User: The target is a putative bacterial PIN-family toxin: MKVVIDTNVIISAALGSQTCSEVILIAIKNAQIIEPNIVSVELSRFCEKLERKQQSDDKIKKIKNFFAVFLSFCVLKNPKKILNLSTDKPDNLFLSLSLEENAVYVTGDKNALAFAKENKIKATSPVDFMKKNN

The starting antibody Fv is: VH: EVQLVESGGGLVQPGGSLRLSCAASGFDLDSPVIHWVRQAPGKGLEWVGWIVDLFKLEDYADSVKGRFTISADTSKNTAYLQMNSLRAEDTAVYYCARMILQPMYWGQGTLVTVSS VL: DIQMTQSPSSLSASVGDRVTITCRASQDIVDGLAWYQQKPGKAPKLLIYSADKLLSGVPSRFSGSGSGTDFTLTISSLQPEDFATYYCQQFARRRVTFGQGTKVEIK

Co-folded model of the target and the binder:
Amino acid sequence: MKVVIDTNVIISAALGSQTCSEVILIAIKNAQIIEPNIVSVELSRFCEKLERKQQSDDKIKKIKNFFAVFLSFCVLKNPKKILNLSTDKPDNLFLSLSLEENAVYVTGDKNALAFAKENKIKATSPVDFMKKNN
Amino acid sequence: EVQLVESGGGLVQPGGSLRLSCAASGFDLDSPVIHWVRQAPGKGLEWVGWIVDLFKLEDYADSVKGRFTISADTSKNTAYLQMNSLRAEDTAVYYCARMILQPMYWGQGTLVTVSS
Amino acid sequence: DIQMTQSPSSLSASVGDRVTITCRASQDIVDGLAWYQQKPGKAPKLLIYSADKLLSGVPSRFSGSGSGTDFTLTISSLQPEDFATYYCQQFARRRVTFGQGTKVEIK
């Protein structure tokens, strides 16, 4: 099984979401995780945001470590063709990669889920991913 | 400077046990994926297993599952490979390696000989 | 587990030769492949990651290509220091596997 995981799912897992953490663990155990290169840029931007908000150094270090470990289990690849299918440009990279690789896109974004359905791109919410793989 | 140093190799009889150590410096073990890889004399590289303490995850090659256990002691910045029920085919140089994005770092290896 | 099959198992070449080593995965690994060089008595050294990305400090005569199941390491002009054993490694799944190795010897 190939999966592409939305950046917000990764961030939510790092912040302590039980559902998103379980998605990450199941994906590491049972799937090939593929991510567009922009995922690492988005994760870095989130860490910079936490630094600007003066979150504790210990908390920021733990979140950075979570991201680094997650990325070590990923195959990083950009899609060859970027579909202009969504008004959210970063979603277009994730959706395009998911289609190209015949991967399941895991996202809590209802607009992305509806869009994927309309275009026959495999997608699921974190909750539904857990139901199918628990 | 990032370094990994293996130790604890030696001669052991079949059925015996041995614990290898992998001392890390220049980074904290609480975050990286730590692998063990072995190479029998004149043979290729064989993955043994990995641990990710942060995710409480570990996995092992089928050839060692149930006999080998990887652990970490973050207070000593050291990872361990506990090898039980050793067999002649476990004779190899054992490397520890860190895999966090690039670049990957390998230790120098420690020789384990399982022989009567 | 994903089997990695290297070809050839060994080869003899002269300085200046173009050398090509192939690696085939038993399943689609996308770009999740690395190439290593190992000299006797030394730990393996990473050359190429993500199929075609050259590690900083590795000479440009090394290149990688491929995606999916078929991958190639090329040395465009073999140098004396390139006589070694080369391994491919998949990292597309949590259970890592290596190819059996290709020994490059002086002719």

How does it sit?

Expert: All structures and outcomes here are model predictions, not experimental findings. Numbering is sequential along the target, heavy chain (HC) and light chain (LC).

HC Trp50, Val52, Leu54 and Phe55 cover a hydrophobic helical patch formed by target Leu25, Ile28, Phe66, Val69 and Phe73. The first LC loop lies against the target's strands.

User: What does HC S31A/L54R do?

Expert: Both original residues touch target Asn65, and HC Leu54 also meets target Phe66. Computed binding goes down. The alanine keeps its contact, while the arginine touches Phe66 and hydrogen-bonds to the target's Lys62 backbone. Charge may suit this patch poorly, but neither change is isolated.

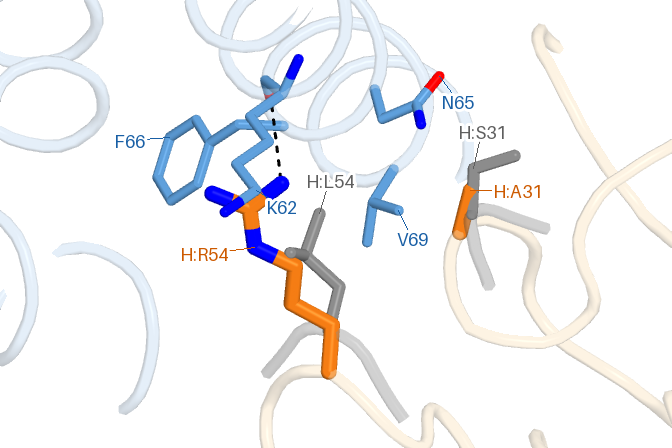
HC S31A/L54R near target Lys62, Asn65 and Phe66, with old side chains gray, new ones orange and target residues blue. In every panel, a dashed line is a polar contact in that particular model; the description keeps to bonds found in a majority of the models.

User: And HC L54P/I100V?

Expert: HC Leu54 rests on target Asn65 and Phe66; HC Ile100 grazes target Ala68 and Ser72. The pair sends computed binding down. Valine still only grazes, proline makes no lasting contact, and HC Phe55 loses target Leu25. Lost packing is a plausible cause.

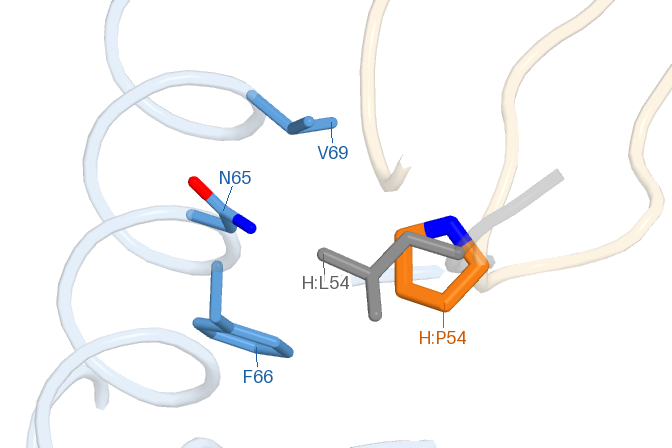
HC L54P near target Asn65, Phe66 and Val69.

User: What about LC V30Q?

Expert: The valine sits against target Ile34 and Val75. Computed binding goes down sharply. No reliable pose emerges, so new contacts are unknown; this spot probably prefers a compact nonpolar side chain.

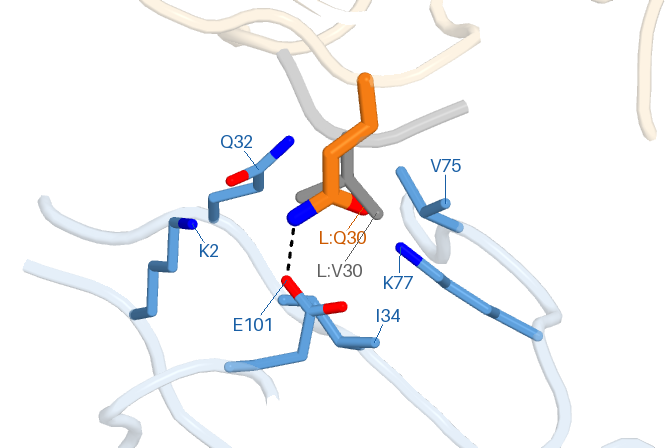
LC V30Q near target Ile34 and Val75.

User: LC D28Y?

Expert: The aspartate forms a salt bridge with target Lys2 and a backbone hydrogen bond to target Gln32, close to the target's like-charged Glu101. With tyrosine, computed binding goes down. It touches and hydrogen-bonds to Glu101, apparently too little to replace the salt bridge.

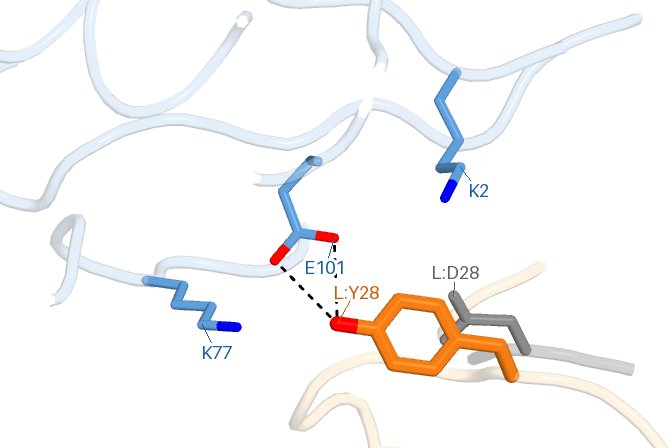
LC D28Y near target Lys2 and Glu101.

User: How does HC M99Q/I100Y fare?

Expert: Both old residues brush target Ser72, and the isoleucine also brushes target Ala68. Computed binding goes up, making this variant the parent sequence. HC Gln99 hydrogen-bonds to the Ser72 backbone, while HC Tyr100 lies on Ala68 and hydrogen-bonds to target Asn65. HC Leu101 and Gln102 gain contacts too. Together, the changes seem to seat a loose loop more snugly.

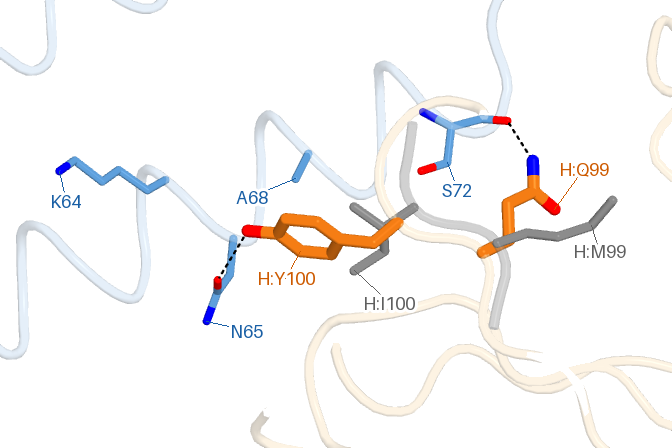
HC M99Q/I100Y near target Asn65, Ala68 and Ser72.

User: What happens with LC G32Y?

Expert: The glycine hardly reaches target Val75. Here computed binding goes down. Tyrosine contacts Val75 and hydrogen-bonds to the target's Leu76 backbone, but HC Gln102 and LC Val30 lose contacts with target Leu71 and Glu101, respectively. Its bulk may displace neighbors.

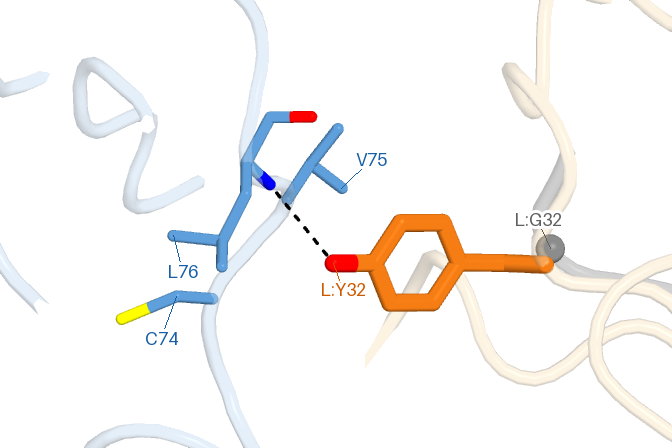
LC G32Y near target Val75 and Leu76, with the old binder overlaid on the new pose.

User: And LC F91R?

Expert: The phenylalanine skims target Cys74. Computed binding goes up, and the change joins the parent sequence. Arginine only skims target Val75, and LC Arg94 loses its hydrogen bond to the target's Lys29 backbone, so the contacts don't explain the gain.

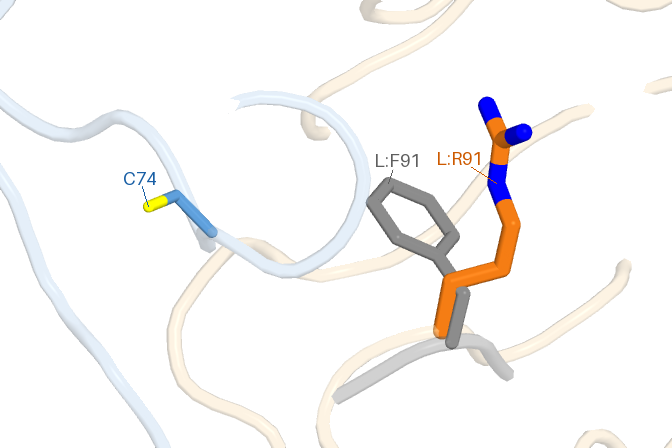
LC F91R near target Cys74.

User: HC E58T?

Expert: The glutamate has no stable target contact. Computed binding stays about level, and the parent sequence stands. Threonine makes none either; elsewhere, a gained contact and a lost hydrogen bond may offset each other.

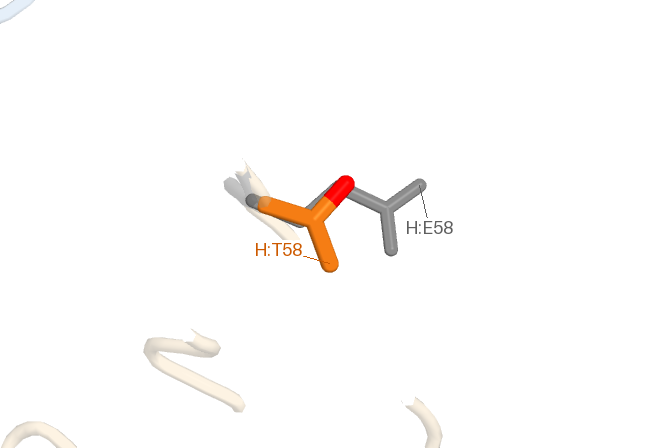
HC E58T, with no target residue close enough to draw.

User: What about LC S50K?

Expert: The serine lightly touches target Leu76. Computed binding goes far down. Lysine hydrogen-bonds to that residue's backbone, but LC Asp31 loses target Lys77. Perhaps the long, positive side chain disturbs that pairing.

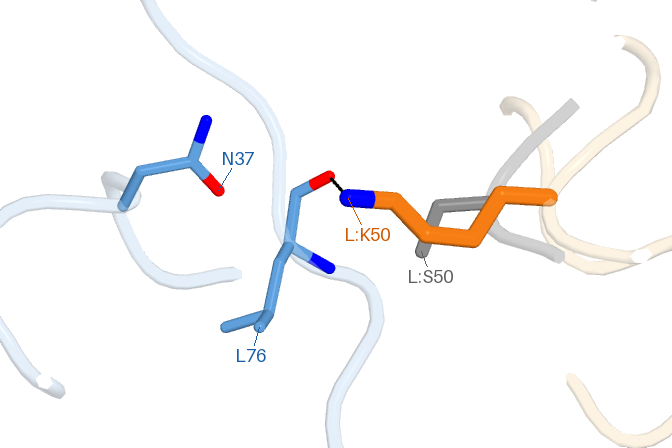
LC S50K near target Asn37 and Leu76.

User: How does LC G32N do?

Expert: The glycine just brushes target Val75. Computed binding is essentially unchanged, so glycine stays. Asparagine rests against Val75, but HC Tyr100 loses its hydrogen bond to target Asn65 and HC Gln99 its packing on target Ser72, possibly canceling the benefit.

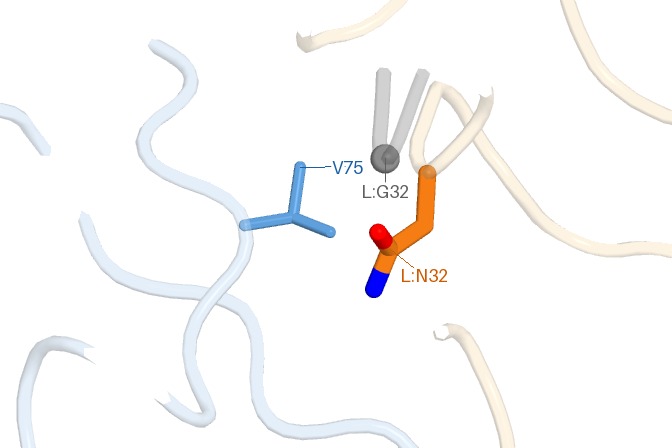
LC G32N near target Val75.

User: And HC Q99M/LC R91F?

Expert: HC Gln99 hydrogen-bonds to the target's Ser72 backbone, and LC Arg91 grazes target Val75. Reverting both takes computed binding down. Methionine touches Ser72 without that bond, phenylalanine grazes target Cys74, and HC Tyr100 loses its bond to target Asn65. The lost bonds may matter, though the two reversions' effects aren't separated here.

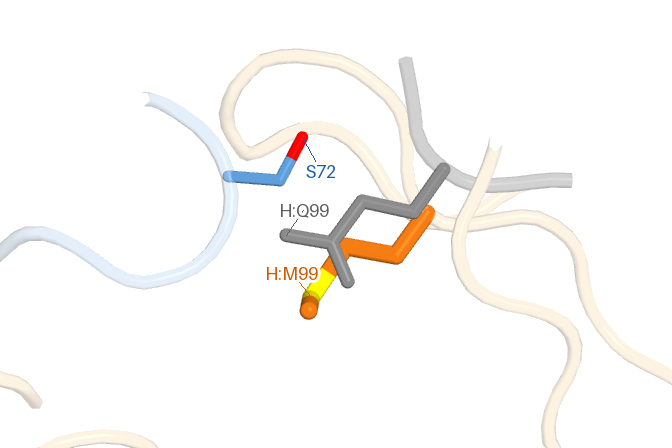
HC Q99M near target Ser72.

User: What does LC R94S do?

Expert: The arginine leans on target Lys29. Computed binding goes up, and serine enters the parent sequence. It hydrogen-bonds to the target's Ile28 backbone and nestles against Ile28 and Phe73. HC Trp50 also reaches Ile28, and HC Glu58 gains a backbone hydrogen bond to Lys29, though HC Leu57 loses target Leu25. A small, neutral residue likely allows a closer approach beside the lysine.

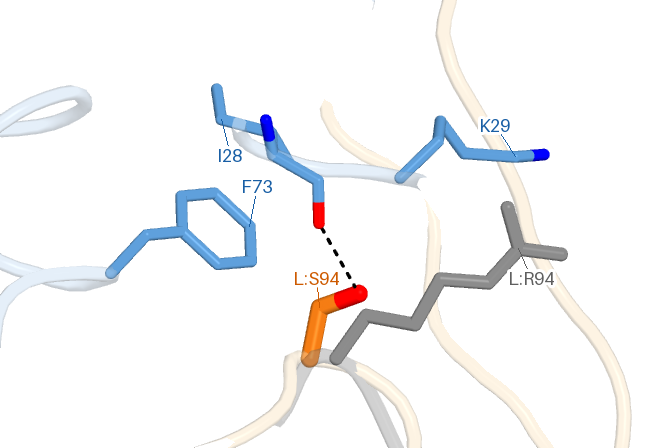
LC R94S near target Ile28, Lys29 and Phe73.

User: HC L101A?

Expert: The leucine contacts target Ala68 and Leu71, and its backbone hydrogen-bonds to target Ser72. Computed binding holds roughly steady, so leucine remains. Alanine keeps that bond and adds a backbone-to-backbone one with Ala68, suggesting the larger side chain is dispensable.

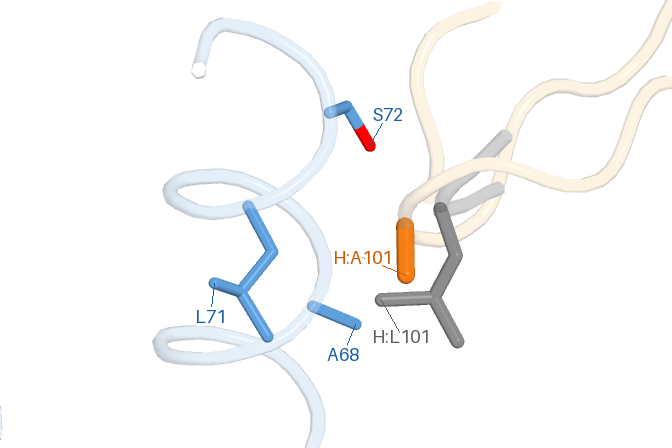
HC L101A near target Ala68, Leu71 and Ser72.

User: What about LC G32P?

Expert: The glycine has only marginal contact with target Val75. Computed binding goes down steeply. Proline presses on Val75, while LC Val30 loses target Lys77 and Glu101. The rigid ring probably distorts the loop.

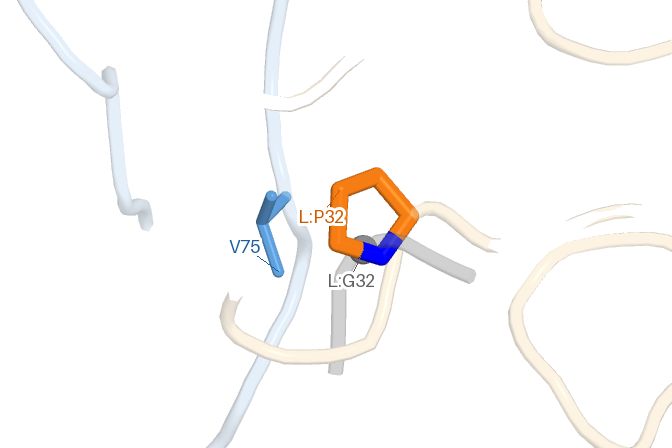
LC G32P near target Val75.

User: And HC V52L?

Expert: The valine lies on target Val69 and Phe73. For this variant, computed binding goes down. Leucine keeps both partners and HC Asp59 gains a salt bridge with target Lys29, so the contacts leave the drop unexplained.

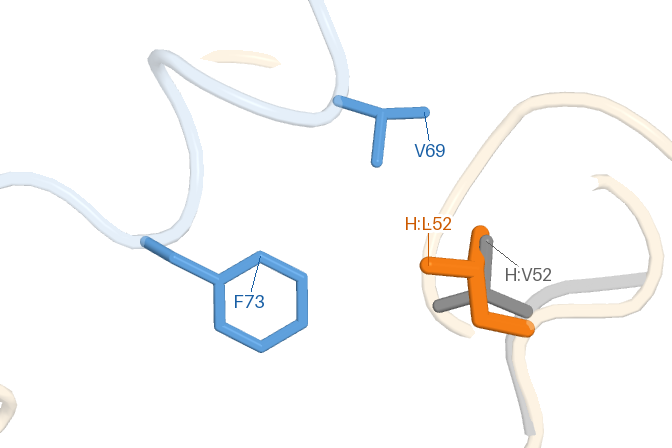
HC V52L near target Val69 and Phe73.

User: Which design comes out best?

Expert: The one carrying HC M99Q/I100Y and LC F91R/R94S, with computed binding far above the start: VH: EVQLVESGGGLVQPGGSLRLSCAASGFDLDSPVIHWVRQAPGKGLEWVGWIVDLFKLEDYADSVKGRFTISADTSKNTAYLQMNSLRAEDTAVYYCARQYLQPMYWGQGTLVTVSS VL: DIQMTQSPSSLSASVGDRVTITCRASQDIVDGLAWYQQKPGKAPKLLIYSADKLLSGVPSRFSGSGSGTDFTLTISSLQPEDFATYYCQQRARSRVTFGQGTKVEIK

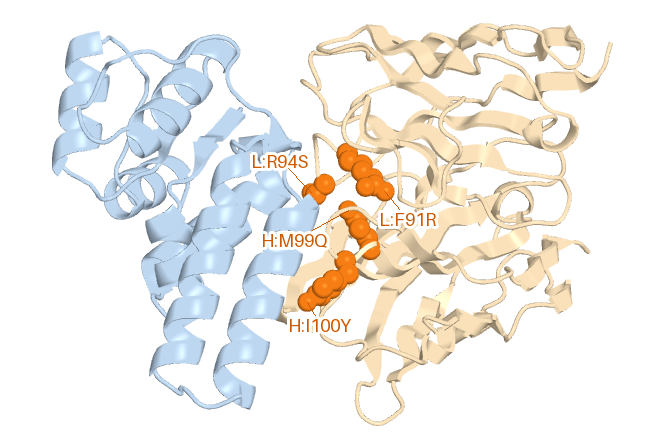
The final complex, with the target pale blue, the binder pale orange and changed side chains as orange spheres.

User: What does this target want from a binder?

Expert: The predictions favor hydrophobic cover for its helical patch, supplied by HC Trp50, Val52, Leu54 and Phe55. At the strands they favor compact, nonpolar LC Val30, and acidic LC Asp28 facing target Lys2. They also favor hydrogen bonding from the HC Gln99 and Tyr100 pair, small polar LC Ser94 and, for unclear reasons, LC Arg91. HC position 58 tolerates threonine, and 101 tolerates alanine.

They argue against glutamine at LC 30, lysine at LC 50, tyrosine at LC 28, leucine at HC 52 and, less certainly, arginine or proline at HC 54. At LC 32, they favor glycine or asparagine over bulky tyrosine or rigid proline.